# Editing a minibinder against an Alteromonas DUF4844 protein

The target is a DUF4844 domain-containing protein from Alteromonas, or possibly one domain of it: MEYSPLLEVQDQILVITQSTLSELKSFKDSELFAELPGSVPNEKQLLTKLLDSILDTIINGLLQNPSKLWVMETFLPVLEIMQMQDTEAKEHFGDHLEIIMDILNIESSDGFLSYYL

The starting design is a 66-residue minibinder: MSAEELRELLASFRRASAEASRRAPEIIRQAGGRESPEEVAERIGRIFADVVIQFRRRLRRRLAAA

Predicted starting complex, target first:
């Protein structure tokens, strides 16, 4: 049997309001990874693209999928990429994913993020 | 950071910790001897690590915002 850290995630119905979506859009429109230098070769550009992909998916699908498990599923492909990055990149990315969790009122990933980051 | 903000962070930390504590024995039972003690400990450890890491990051963000 193949282990997946998604098996540990306890699903939770999310309460999604207009404020929730507005906060996600505002976060997407902010300067993501502002703490990182924006130069070439550019870790900031990579991390921004990856996070942008997650935010677009969530903003467009959250009303139809108000589920903690669904949100963690949207993180998964990007987390697999992030697993191969250095420790500092993982910490910065984790900080940003936890902002998304805060906006969605998700208090814990049940170990899901810690598996990859 | 206000005292009210700190109390909210601590309350959230306590709720997440209590849930992690409730989950640990369930994980042990679900393993049923099919997983090594080390594998079970790693699963439980990741759940508690998330609780601590999220609390630390939230605190850091609140202090930076002040």
């Amino acid at each position: 049997m193949e282990y997946s850290p998604l098996l540990e995630v306890q699903d939770q119905i999310l309460v999604i309001t207009q404020s929730t979506l507005s906060e996600l859009k505002s976060f997407k429109d902010s300067e993501l990874f502002a703490e990182l230098p924006g130069s070439v070769p550019n870790e900031k550009q990579l991390l921004t693209k990856l996070l942008d992909s997650i935010l677009d998916t969530i903003i467009n699908g959250l009303l139809q999928n108000p589920s903690k498990l669904w949100v963690m599923e949207t993180f998964l492909p990007v987390l697999e990429i992030m697993q191969m990055q250095d420790t500092e990149a993982k910490e910065h990315f984790g900080d940003h994913l936890e902002i998304i969790m805060d906006i969605l009122n998700i208090e814990s990933s049940d170990g899901f993020l810690s598996y990859y980051l | 950071m206000s005292a009210e903000e700190l109390r909210e962070l601590l309350a959230s930390f306590r709720r997440a910790s209590a849930e992690a504590s409730r989950r640990a024995p369930e994980i042990i039972r679900q393993a049923g001897g099919r997983e090594s003690p080390e594998e079970v400990a790693e699963r439980i450890g990741r759940i508690f690590a998330d609780v601590v890491i999220q609390f630390r990051r939230r605190l850091r963000r609140r202090l930076a915002a002040a």

The site on the target is strongly acidic. E91, D95, E98 and D102 line a helix, followed by a loop from I106 to G111 and then S114 and Y115, with Y3, E8 and Q10 nearby. The binder lays its second helix across this surface, while its first reaches E107 and the region around E8.

All structures and binding effects here are computed, so treat them as plausible estimates rather than measurements. Each design is compared with the reference, the best design up to that point.

## Q54R

Q54R, in the binder's second helix, is favored by the calculation. The glutamine hydrogen-bonds to the target's D102 and the backbone of I106. Arginine forms salt bridges with E98 and D102, rests against M101, and hydrogen-bonds to the backbones of E98, I106 and E107. Its long, positive side chain seems well suited to this junction of acidic helix and loop. The binder's R56 and R57 also gain salt bridges with E91. This design becomes the reference.

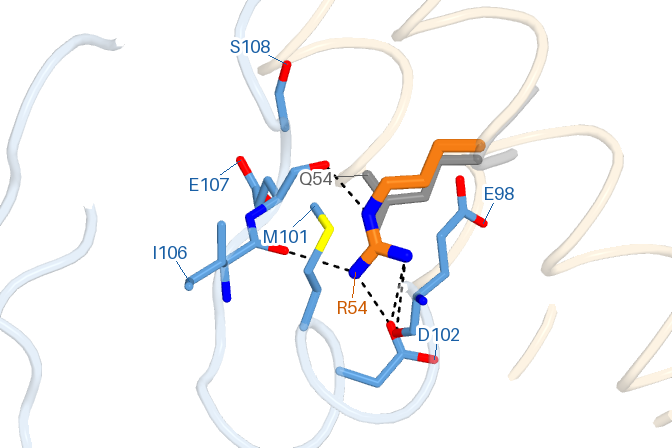
Q54R beside target E98, M101, D102, I106 and E107, with the old side chain gray, the new one orange and target residues blue. Here and below, any dashes link polar atoms that lie close in one sampled model; the discussion ignores those that don't recur across predictions.

## R46N and I47H

Together, R46N and I47H make a better predicted binder. Asparagine gives up the arginine's contacts with target Y3 and Y115 and settles against G111 and S114. Histidine keeps the isoleucine's contact with D110 and adds hydrogen bonds to E8 and the D110 backbone, a plausible benefit among acidic neighbors. This design cannot divide the credit, and both edits carry forward.

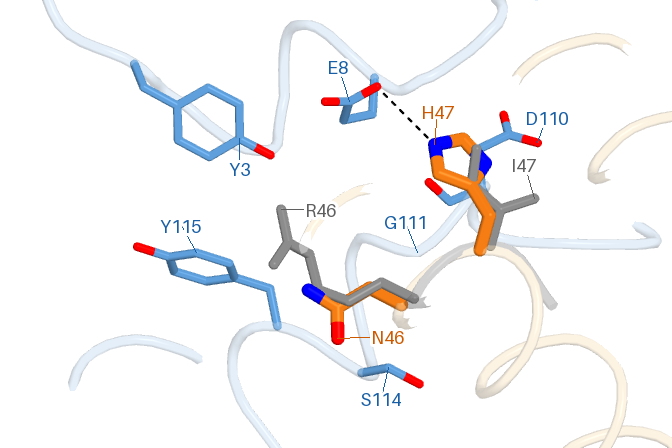
R46N and I47H with target Y3, E8, D110, G111, S114 and Y115.

## R61H

R61H is computed to be unfavorable. Near the end of the second helix, arginine pairs with target D102, whereas the shorter, mostly neutral histidine finds no lasting partner. The lost reach and charge probably matter, and R61 stays.

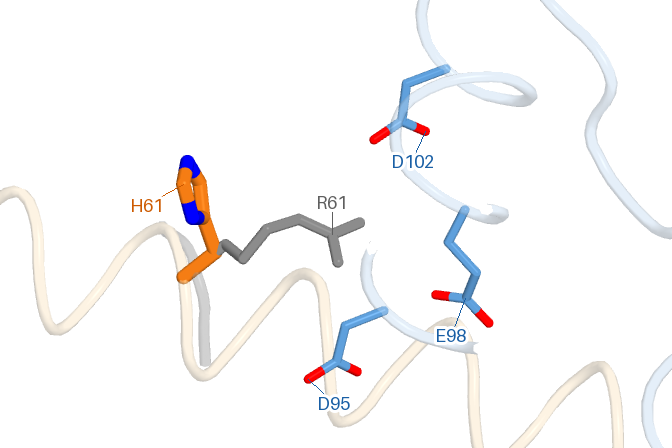
R61H near target D95, E98 and D102.

## N46T

The calculation disfavors N46T. Threonine still touches target G111 and S114 and adds Y115, but the backbone of the binder's D50 loses its hydrogen bond to S114. The branched side chain may alter how the helix sits here. N46 is retained.

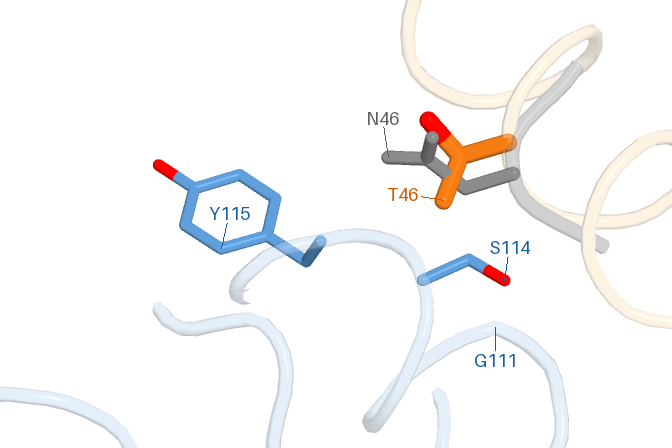
N46T with target G111, S114 and Y115.

## A16Q

A16Q, in the first helix, gives a better predicted binder. Alanine has no steady contact, while glutamine reaches the target's E107 and S108. R54 no longer rests against E107, though it still bonds to its backbone. A longer polar side chain appears to cover this loop usefully, and Q16 joins the reference.

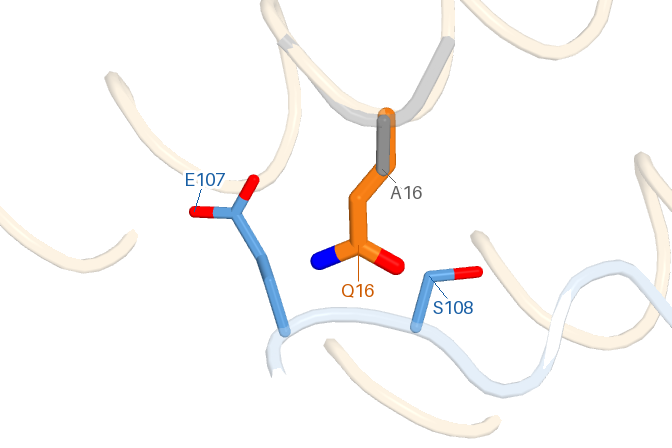
A16Q beside target E107 and S108.

## Q16Y and R43Y

Q16Y with R43Y is strongly disfavored by the calculation, and the binder can no longer be placed reliably. The pair replaces the glutamine against target E107 and S108 and the arginine that touches Y3 and pairs with E8. Either ring's bulk, or the lost charge, could be responsible. Neither edit is kept.

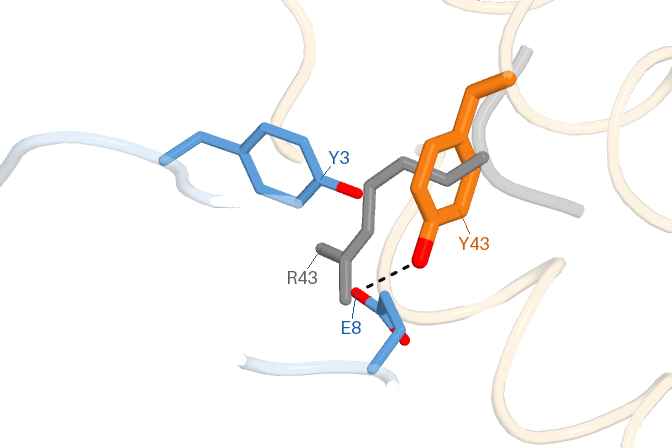
R43Y near target Y3 and E8.

## R54K

R54K is a much poorer predicted binder, despite keeping the charge. Lysine pairs with target D102 but loses the E98 salt bridge, the M101 contact and the bonds to the I106 and E107 backbones. The binder's S12 also loses its hydrogen bond to E107. Arginine's broad guanidinium group can apparently span partners that a lysine amine cannot, so R54 remains.

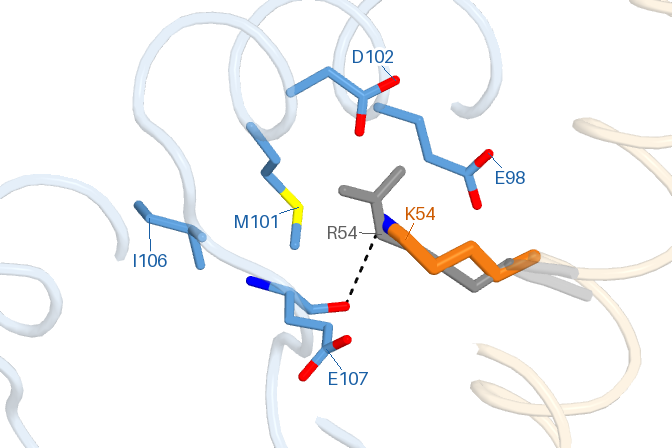
R54K among target E98, M101, D102, I106 and E107.

## E19S

E19S is computed to be highly unfavorable, leaving the binding position uncertain. This first-helix glutamate only grazes target Q10, so its contacts do not explain the size of the effect. E19 stays.

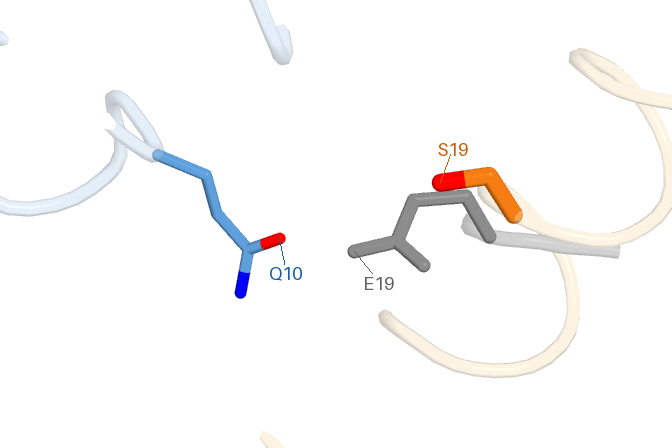
E19S near target Q10.

## D50Q and I53L

The calculation strongly disfavors D50Q with I53L and finds no trustworthy arrangement for the complex. In the reference, D50 hydrogen-bonds to target S109, S114 and the G111 backbone, while I53 only brushes E98 and S114. Disrupting the aspartate's network is the likelier cause, but neither edit is tested alone. Both are dropped.

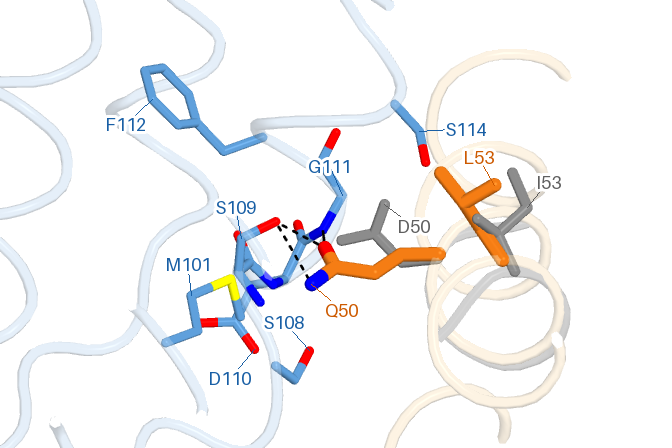
D50Q and I53L beside target M101, S108, S109, D110, G111, F112 and S114.

## R54H

R54H yields a far poorer predicted binder. Histidine touches and hydrogen-bonds to target E98 but loses D102, M101 and the loop backbone. It is probably too short to link helix and loop, and the reference stands.

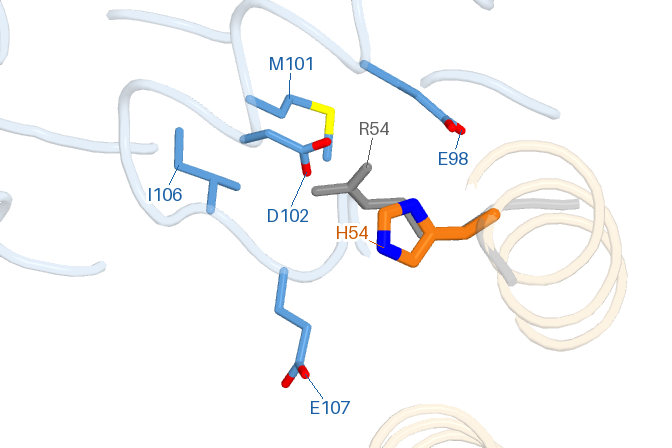
R54H with target E98, M101, D102, I106 and E107.

## R54N

R54N is heavily disfavored by the calculation. Asparagine keeps only a hydrogen bond to the target's E107 backbone, and the binder's R57 and R60 lose their salt bridges with E91. Where histidine holds only the helix, asparagine holds only the loop, suggesting that spanning them matters. Arginine stays.

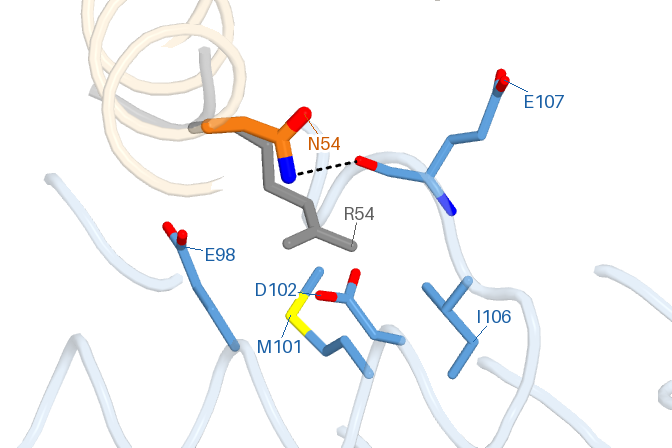
R54N with target E98, M101, D102, I106 and E107.

## E35Q and H47K

E35Q with H47K is computed to be favorable. Lysine keeps the bond to the target's D110 backbone and replaces histidine's hydrogen bond to E8 with a salt bridge. Q35, in the binder's loop, just skims Y3, where glutamate had no steady contact. Each edit makes the binder more positive, which may suit this acidic site, though their shares are unknown. Both enter the reference.

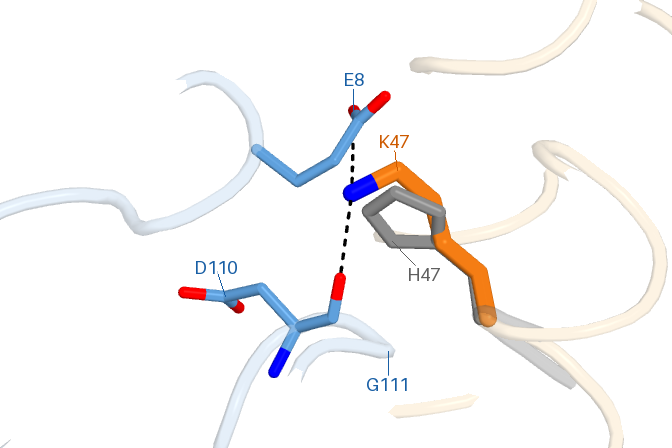
H47K beside target E8, D110 and G111.

## R54H with Q35 and K47 in place

On the updated reference, R54H is again a much poorer predicted binder. Histidine contacts only target E98, giving up D102, M101 and the loop. The edits elsewhere evidently do not compensate, and R54 is kept.

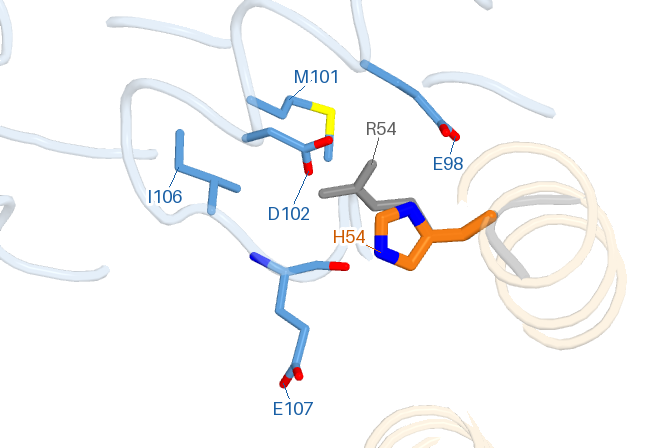
R54H on the updated reference, with target E98, M101, D102, I106 and E107.

## N46R and R56L

N46R with R56L is strongly disfavored by the calculation. Arginine at 46 regains target Y3 and Y115 but leaves G111, and the D50 backbone loses its bond to S114. Leucine at 56 cannot keep the salt bridge with E91, and the binder's R57 loses that partner too. The pair is discarded.

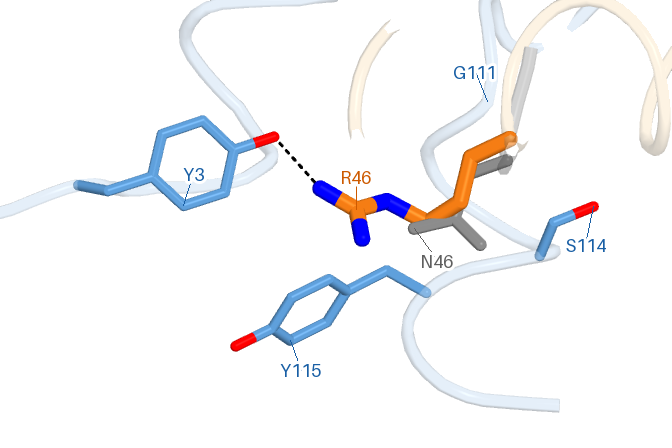
N46R, from the paired edit, with target Y3, G111, S114 and Y115.

## N46R

N46R alone is computed to be unfavorable, though less severely, which suggests R56L adds to the previous loss. Arginine again contacts target Y3, S114 and Y115. As with threonine, touching Y115 coincides with losing the bond from the D50 backbone to S114. Asparagine may let the helix sit better here, and it stays.

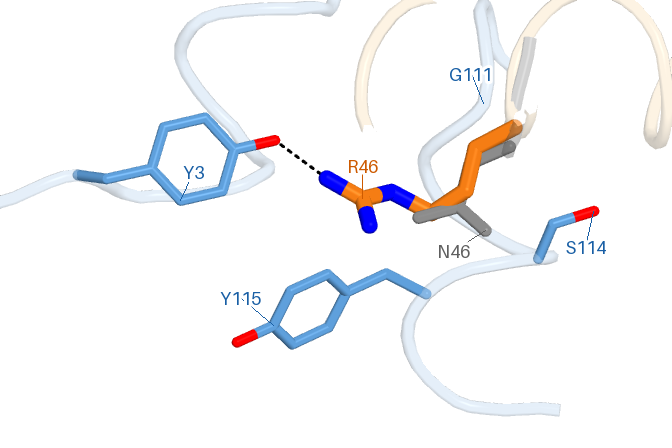
N46R alone with target Y3, G111, S114 and Y115.

## R54L and R60A

R54L with R60A makes a far poorer predicted binder, with no dependable placement. Leucine cannot supply R54's salt bridges or hydrogen bonds, and alanine removes R60's pairing with target E91 and D95. The other substitutions at 54 make R54L the main suspect, but it is not isolated here. Neither edit is adopted.

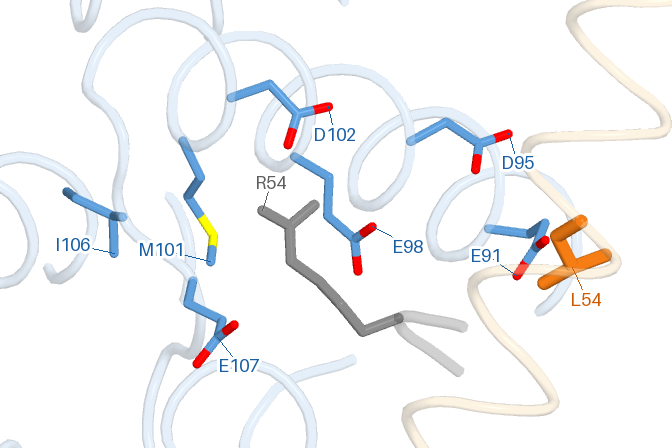
R54L laid onto the earlier design's pose, with target E91, D95, E98, M101, D102, I106 and E107.

## E19S and K47I

The calculation strongly disfavors E19S with K47I, and the binder's position is again unresolved. E19 hydrogen-bonds to target Q10 in the current reference, while K47 engages E8 and the D110 backbone through an amine that isoleucine lacks. Since E19S alone already has a large effect, this says little about position 47. The reference is unchanged.

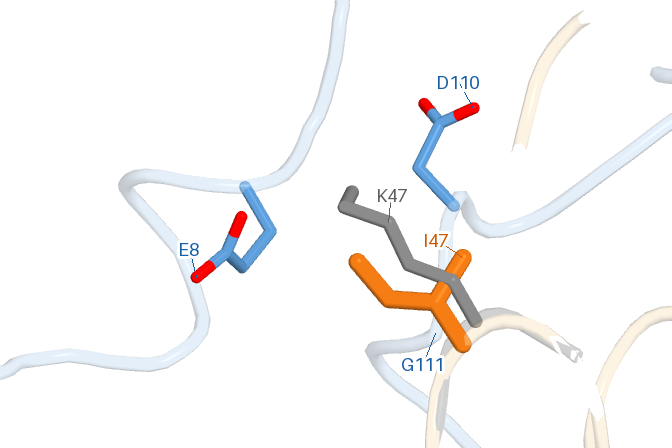
K47I laid onto the earlier design's pose, with target E8, D110 and G111.

## S12H and R34F

S12H with R34F is computed to be very unfavorable, and no convincing complex emerges. S12, in the first helix, hydrogen-bonds to target E107, and R34, in the loop, has only glancing contact with M1. Histidine could crowd E107, or phenylalanine could disturb the binder's loop, but the contacts cannot settle this. Both edits are set aside.

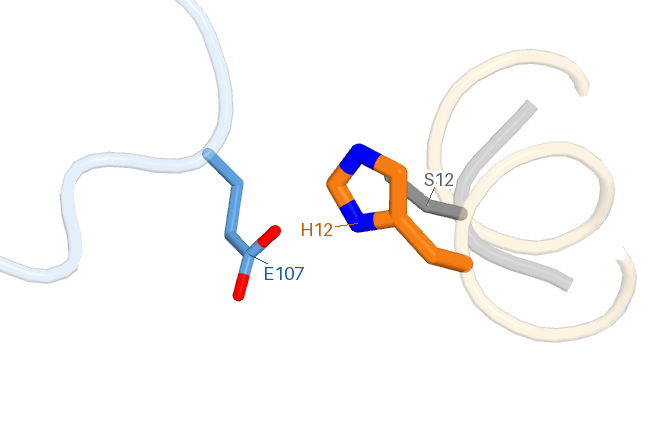
S12H near target E107.

## R60L

R60L leaves predicted binding about the same. Leucine loses the arginine's salt bridges with target E91 and D95 and makes no steady contact of its own. Those links may be dispensable because the binder's R56 and R57 also serve this patch. With no gain, R60 stays.

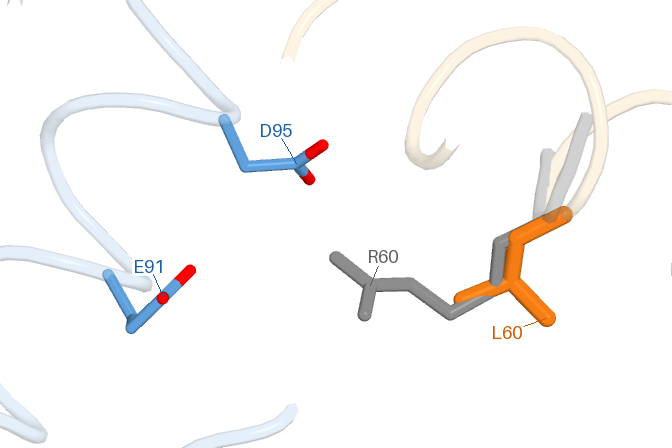
R60L near target E91 and D95.

## The resulting design

The best design overall carries A16Q, E35Q, R46N, I47K and Q54R: MSAEELRELLASFRRQSAEASRRAPEIIRQAGGRQSPEEVAERIGNKFADVVIRFRRRLRRRLAAA

It is a far better predicted binder than the start, and its interface is modelled with confidence.

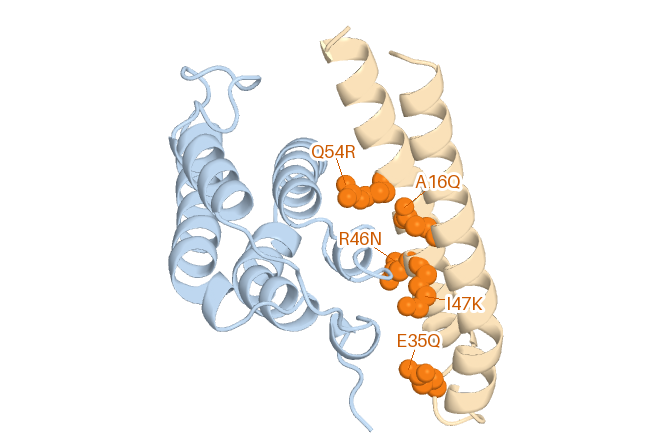
The whole final complex, with the target pale blue, the binder pale orange and side chains that differ from the start as orange spheres.

## What this target wants

The predictions favor a helix that presents long, positive side chains to the target's acidic surface. The clearest preference is arginine at binder position 54, linking E98 and D102 to the backbone of I106 and E107. Lysine, histidine and asparagine all fare much worse. R61 is preferred over histidine near D102, and R56 appears useful at E91, while position 60 tolerates leucine.

Around the target's loop and S114, the predictions favor polar groups that fit closely: glutamine at binder position 16 and asparagine at 46, rather than threonine or arginine. D50's hydrogen bonds, K47 and R43 facing E8, and S12 facing E107 also look worth keeping, though that evidence comes from paired edits.

The changes to avoid, according to the calculation, are replacing R54, trimming E19 to serine despite its modest contact, and possibly adding bulky rings at the edges of the interface.